A binder for this site on the four-helix bundle copper-binding protein from a Chloroflexota bacterium faces a mixed chemical problem: the helical surface sets acidic and polar side chains beside aromatic and aliphatic ones. All structures and outcomes described here are computed, not measured.

Target sequence: MPQNTQNQGNQPGQVEIQQCIRDCMNCYHVCLQTAKACQQAGGEHARQEHIWMLHDCADMCQAAAHFLEHSNPLYGYVTSAAAQITNHTGEQCALMGDDDCANACKTASWSLQQVSKMVAF

Starting minibinder, 84 residues: MKEALKYLELALKALARHIISLAVLKDPEKVEQPERKFAKLARDVARGMKRMAEEDPSLKDDTDEYIRIAREVGEGMREAVRKA

Computed backbone of the complex, before any changes:
């Protein structure tokens, strides 16, 4: 009898949590790659506030992934904040034409939003 | 809880720096909502940690340390936003 790996009905959303971890780590890597590319491009792309925003988004994604990976009971608060940062960073990347980063941030933001609603407190 | 405290500090600092960056870009409406989110994160985590410490008093020191960090980061953020 094929079944999903969910052992108990009181822990729905493990697929969503694992997907969110993957999306956060991808967003983390893409933000760091984009910051390097923006620094090399110069001009408006290398504006310090833009570079800082990319690094801060990466840091936030790392923190969110850690909480989800370790099932920290406070993960809802961290993922909710991360959803906001990734949304704002994605909008900024889109304005700058960094579509890969914009898409990675949008994907992470949506995943973070979904898991933040699954507070296991 | 020591490792979780490290990542809570990382999250608070990332959010605070994000808000400072928005303030430098001179978009006050974009700063107002993120500032409310910072305050909410700080309060909700503190409340959650205090509740856990009621059940496990060994978490009291980590809870106090978190509250100190959150206050310090928040004060620094608000100062930097005012100067932007």
């Amino acid at each position: 009898m094929p079944q999903n790996t969910q052992n108990q009905g009181n822990q729905p959303g493990q697929v969503e949590i694992q997907q969110c971890i993957r999306d956060c780590m991808n967003c983390y890597h893409v933000c760091l790659q984009t910051a390097k590319a923006c620094q090399q491009a110069g001009g408006e792309h290398a504006r310090q506030e833009h570079i800082w925003m990319l690094h801060d988004c990466a840091d936030m994604c790392q923190a969110a992934a850690h909480f989800l990976e370790h099932s920290n009971p406070l993960y809802g608060y961290v993922t909710s904040a991360a959803a906001q940062i990734t949304n704002h960073t994605g909008e900024q990347c889109a304005l700058m034409g960094d579509d890969d980063c914009a898409n990675a941030c949008k994907t992470a933001s949506w995943s973070l939003q979904q898991v933040s609603k699954m507070v296991a407190f | 809880m020591k490792e979780a405290l490290k990542y809570l500090e990382l999250a608070l600092k990332a959010l605070a720096r994000h808000i400072i960056s928005l303030a430098v870009l001179k978009d006050p409406e974009k700063v107002e909502q993120p500032e409310r989110k910072f305050a909410k994160l700080a309060r909700d985590v503190a409340r959650g940690m205090k509740r856990m410490a009621e059940e496990d008093p060994s978490l009291k020191d980590d809870t106090d340390e978190y509250i100190r960090i959150a206050r310090e980061v928040g004060e620094g953020m608000r100062e930097a936003v005012r100067k932007a």

In the starting model, binder helix 1 runs from target H66 and F67, past M60 and D56, to E49. Helix 2 lies against target H88, Q84, Y77 and P73. Each step is made on, and compared with, the current lead, initially this design.

A14H, applied to this binder, is predicted to yield a much looser binder. The helix 1 alanine sits against target D56 and M60. Histidine reaches M53 and I85 and hydrogen-bonds to D56, but the pose shifts and binder E3, Y7 and L8 lose contacts. The ring probably needs more room than the site offers.

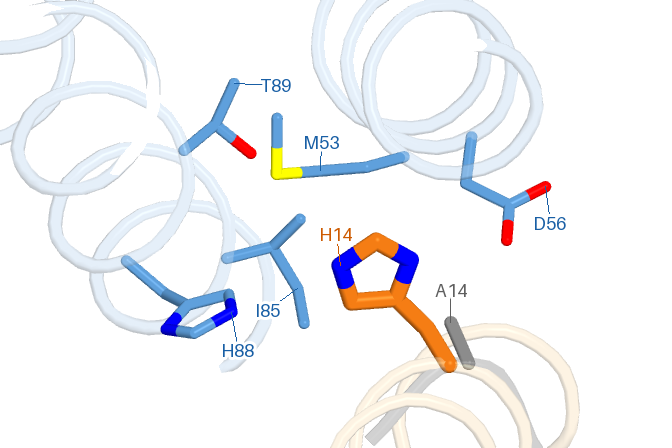
A14H near target M53, D56 and I85, with the old binder laid onto the new pose (old side chain gray, new orange, target residues blue). The close-ups each come from a single predicted structure, whose polar contacts are dashed; the text goes by what most predictions agree on, which may be fewer bonds.

The paired E3N and L10N substitutions sharply reduce predicted affinity. On helix 1, position 3 now only grazes target H66, while position 10 lets go of D59 and Q62. Binder H18 also loses target M53. Asparagine may cover these surfaces poorly, but neither swap can be blamed alone.

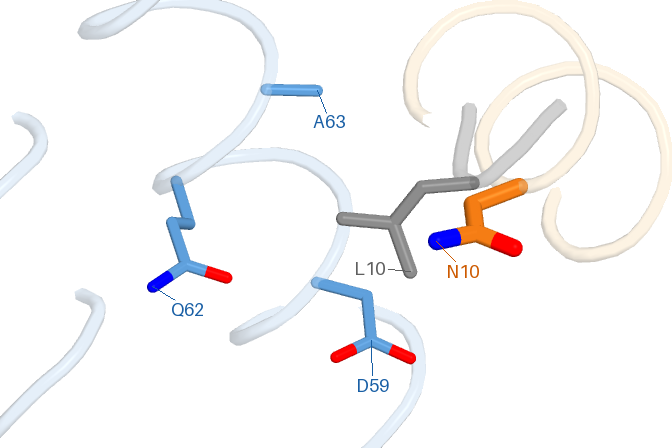
L10N beside target D59, Q62 and A63.

Within the binder, the L8V and D44T changes greatly decrease expected affinity. Originally, L8 on helix 1 meets target F67, and D44 on helix 2 meets Y77. The variant cannot be placed reliably, so contacts offer no explanation, although both new residues are beta-branched and generally less suited to helices than leucine.

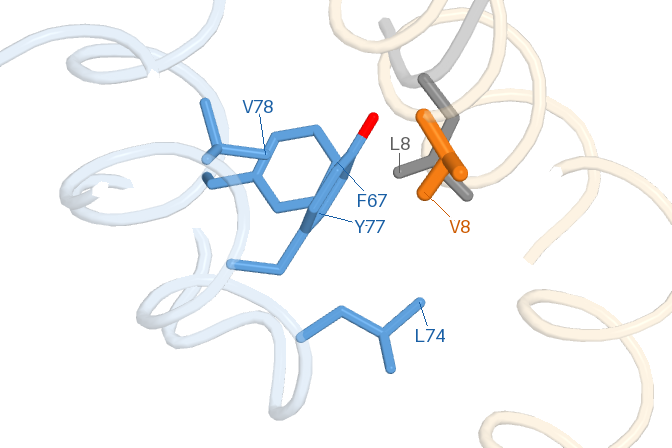
L8V with target F67, L74, Y77 and V78.

Checked in silico, V45L looks like a wash. The longer helix 2 side chain keeps target Y77 and adds L74. This hydrophobic patch appears to accept either aliphatic residue, and valine stays.

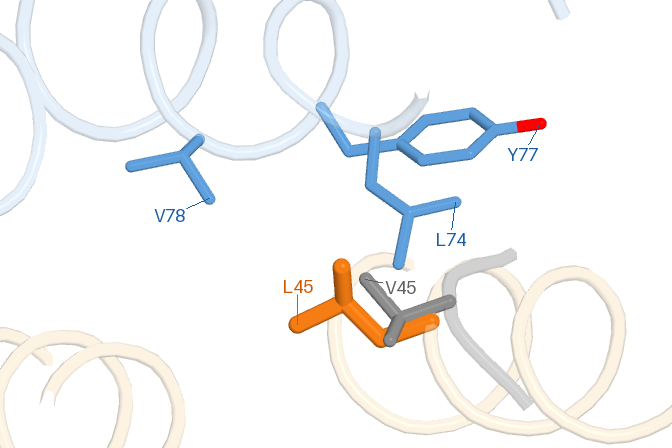
V45L beside target L74, Y77 and V78.

V45W with R51N yields a far looser binder in the model. Tryptophan keeps target Y77 and reaches A81, while position 51, also on helix 2, has no stable contact either way. Despite gains elsewhere, binder L15, K37 and L41 lose target I85, Q84 and Y77, respectively. The indole may displace its neighbours, though its effect is not isolated.

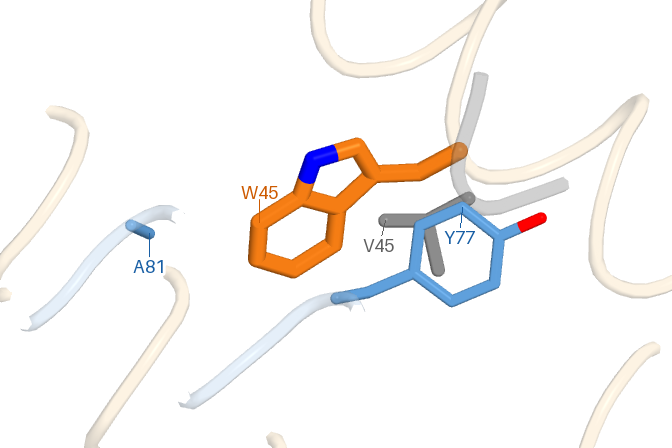
V45W near target Y77 and A81, with the old binder laid onto the new pose.

The A14E substitution strongly reduces predicted affinity. No dependable pose emerges, but glutamate would bring bulk and negative charge to where alanine meets target D56 and M60. Together with A14H, this suggests that position 14 needs to be small.

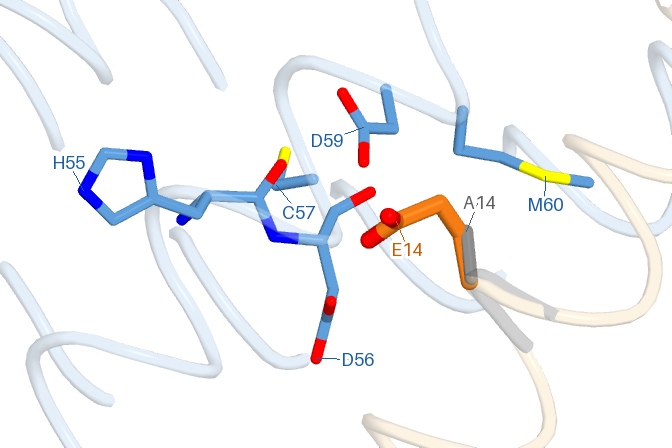
A14E laid onto the earlier design's pose, near target D56, D59 and M60.

The L10Y and Q33A changes together greatly decrease computed affinity. In the current lead, L10 rests on target D59 and Q62, and Q33 on helix 2 just brushes Q84. The variant has no trustworthy placement, leaving the cause unresolved.

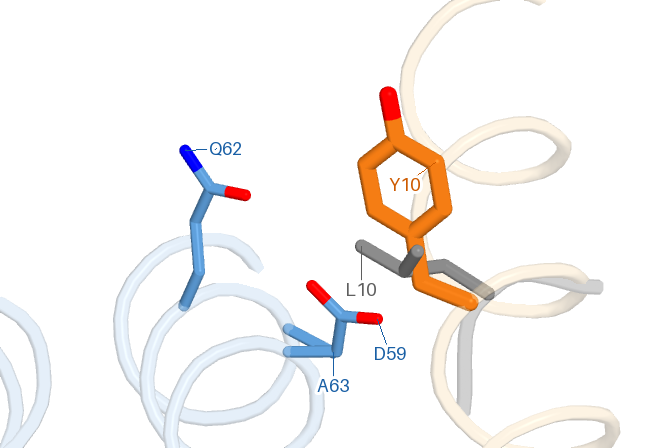
L10Y with target D59, Q62 and A63.

In silico, Y7V with R51E looks like a large downgrade. The helix 1 tyrosine spans target Q62, A63, H66 and F67, whereas valine reaches only A63 and F67. Binder H18 and V24 also lose target M53 and E49. Since position 51 remains unengaged, lost ring coverage is the likelier cause, although the charge reversal may contribute.

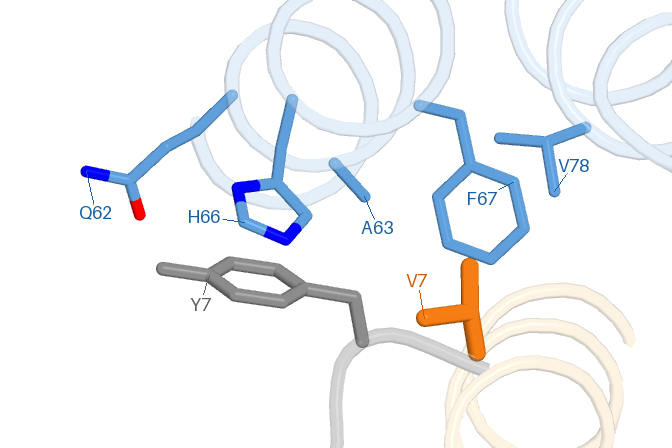
Y7V beside target Q62, A63, H66 and F67.

K37V is predicted to yield a tighter binder. On helix 2, lysine touches only target Q84, while valine also covers A81. Nearby, binder Q33 gains a hydrogen bond to target Q84, and L41 reaches V78. A compact nonpolar group plausibly fits better over the small alanine. This variant becomes the current lead.

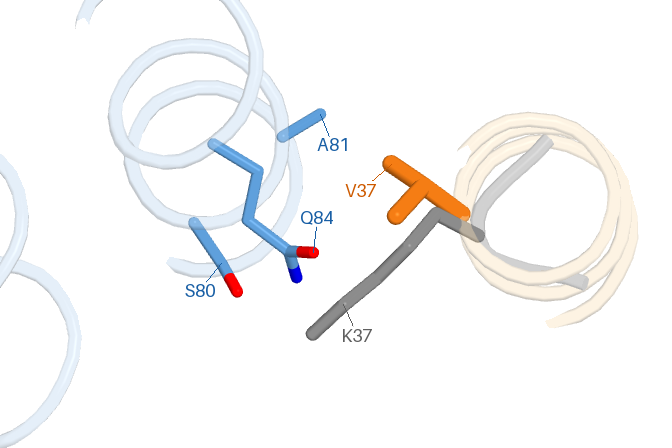
K37V beside target S80, A81 and Q84.

The L8I substitution reduces modelled affinity. Both isomers touch target F67, and binder L10 even picks up Q62, so the contacts do not explain the loss. A cost of beta-branching would fit both this step and the one containing L8V.

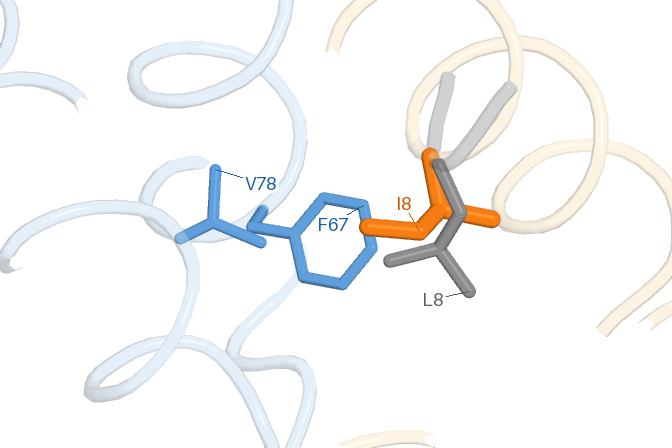
L8I beside target F67 and V78.

Within the binder, the H18R and L41F changes increase predicted affinity. On helix 1, arginine keeps histidine's hydrogen bond to target H88, adds others to T89 and the M53 backbone, and lies along M53 and I85. On helix 2, phenylalanine extends leucine's coverage of Y77 and V78 to A81. Binder R17 gains target W52 and S21 gains E49, although the R17 salt bridge to D59 and the Q33 bond to Q84 disappear. Greater reach may help at either position, and both swaps enter the current lead.

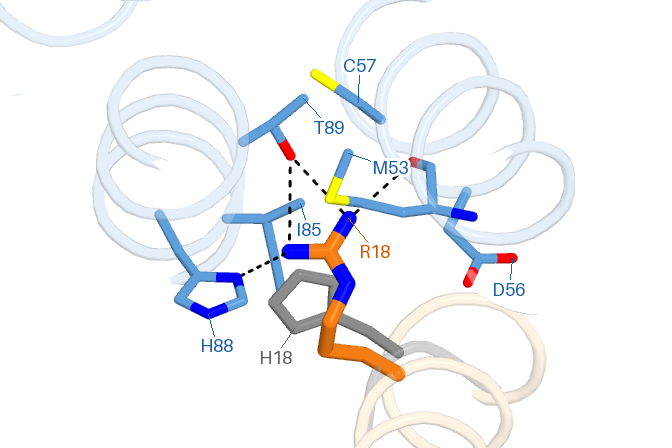
H18R among target M53, D56, I85, H88 and T89.

Checked computationally, V24N with D44L looks like a major downgrade. On helix 1, asparagine gives up valine's contact with target E49, while leucine at 44 still meets Y77. Binder R18 loses M53 and its hydrogen bond to H88. This end of helix 1 may loosen, but either swap could be responsible.

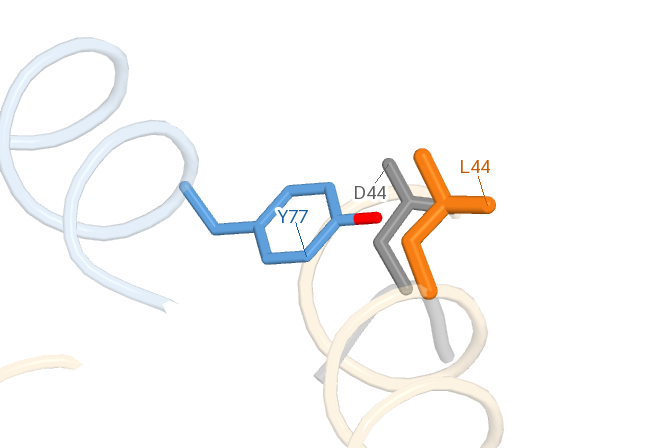
D44L beside target Y77.

Y7L, applied to the current lead, is expected to yield a much looser binder. Leucine retains target A63, H66 and F67 but misses Q62, and the distant binder R18 loses its hold on M53 and H88. The tyrosine may therefore help seat the whole helix.

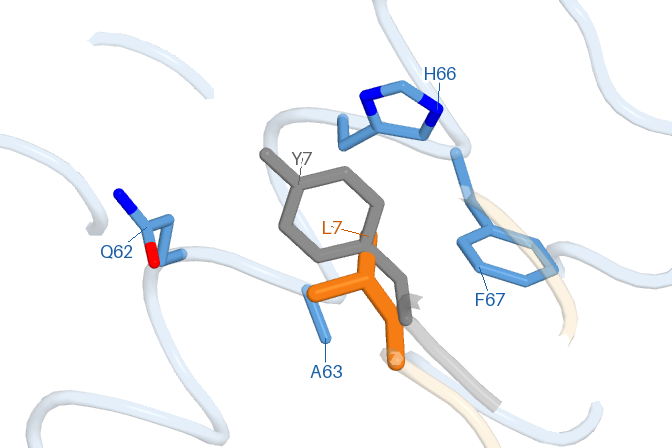
Y7L beside target Q62, A63, H66 and F67.

The Y7H substitution reduces predicted affinity. Histidine keeps target Q62, A63 and H66 but not F67, and binder R18 loses M53 and its bond to T89. The penalty is milder than for leucine, suggesting that a flat ring partly replaces tyrosine, although no substitute tried spans the whole patch.

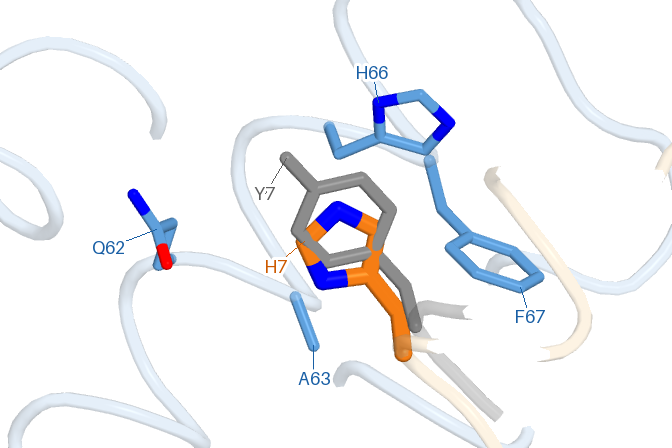
Y7H beside target Q62, A63, H66 and F67.

The R51K change does not appreciably alter computed affinity. Arginine only skims target Y77, and lysine makes no lasting contact. A charge-preserving swap at the rim presumably has little to disturb, and arginine stays.

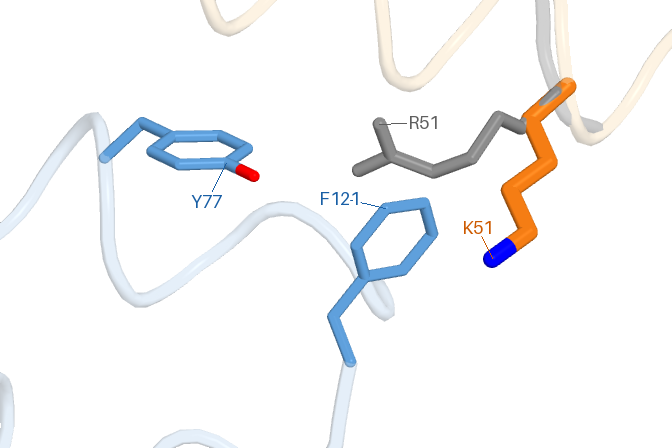
R51K with target Y77 and F121.

Checked in silico, P34F looks like an upgrade. In the current lead, this helix 2 proline has no consistent partner, whereas phenylalanine lies across target Q84, I85 and H88. Binder R18 gains a hydrogen bond to the I85 backbone, and L22 and L25 reach target H88 and R47. The ring probably fills unused space, and removing proline may also steady the helix. The swap is kept.

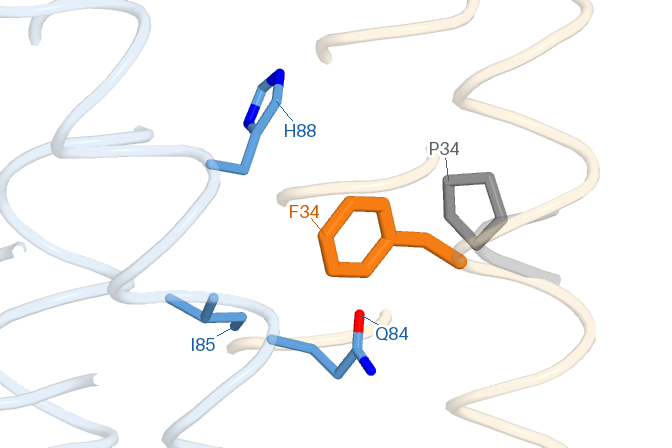
P34F beside target Q84, I85 and H88.

The best design overall carries H18R, P34F, K37V and L41F. It is predicted to bind far better than the start, with a confidently modelled interface.

Final sequence: MKEALKYLELALKALARRIISLAVLKDPEKVEQFERVFAKFARDVARGMKRMAEEDPSLKDDTDEYIRIAREVGEGMREAVRKA

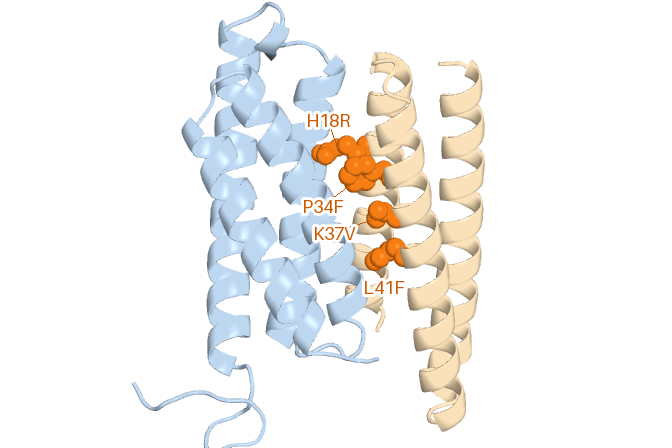
The whole final complex, with the target pale blue, the binder pale orange and side chains that differ from the start as orange spheres.

On binder helix 1, the predictions favor tyrosine at 7 to span target Q62, A63, H66 and F67, leucine at 8 against F67, and a small residue at 14 against D56 and M60. Binder R17 pairs with target D56, and arginine at 18 offers a long hydrogen-bond donor to H88, T89 and nearby backbone. Leucine at 10 and valine at 24 appear worth keeping, though that evidence comes only from paired swaps.

On helix 2, the predictions favor nonpolar side chains sized to the surface: an aromatic ring at 34 over target Q84, I85 and H88, a compact group at 37 over A81, and valine or leucine at 45 beside Y77. Phenylalanine at 41 covers Y77, V78 and A81, though its benefit cannot be separated from that of R18. Position 51 accepts either arginine or lysine.

The models disfavor bulk at 14, smaller residues at 7, beta-branching at 8 and possibly tryptophan at 45. A new local contact appears to be worth little when it unseats the rest of the interface.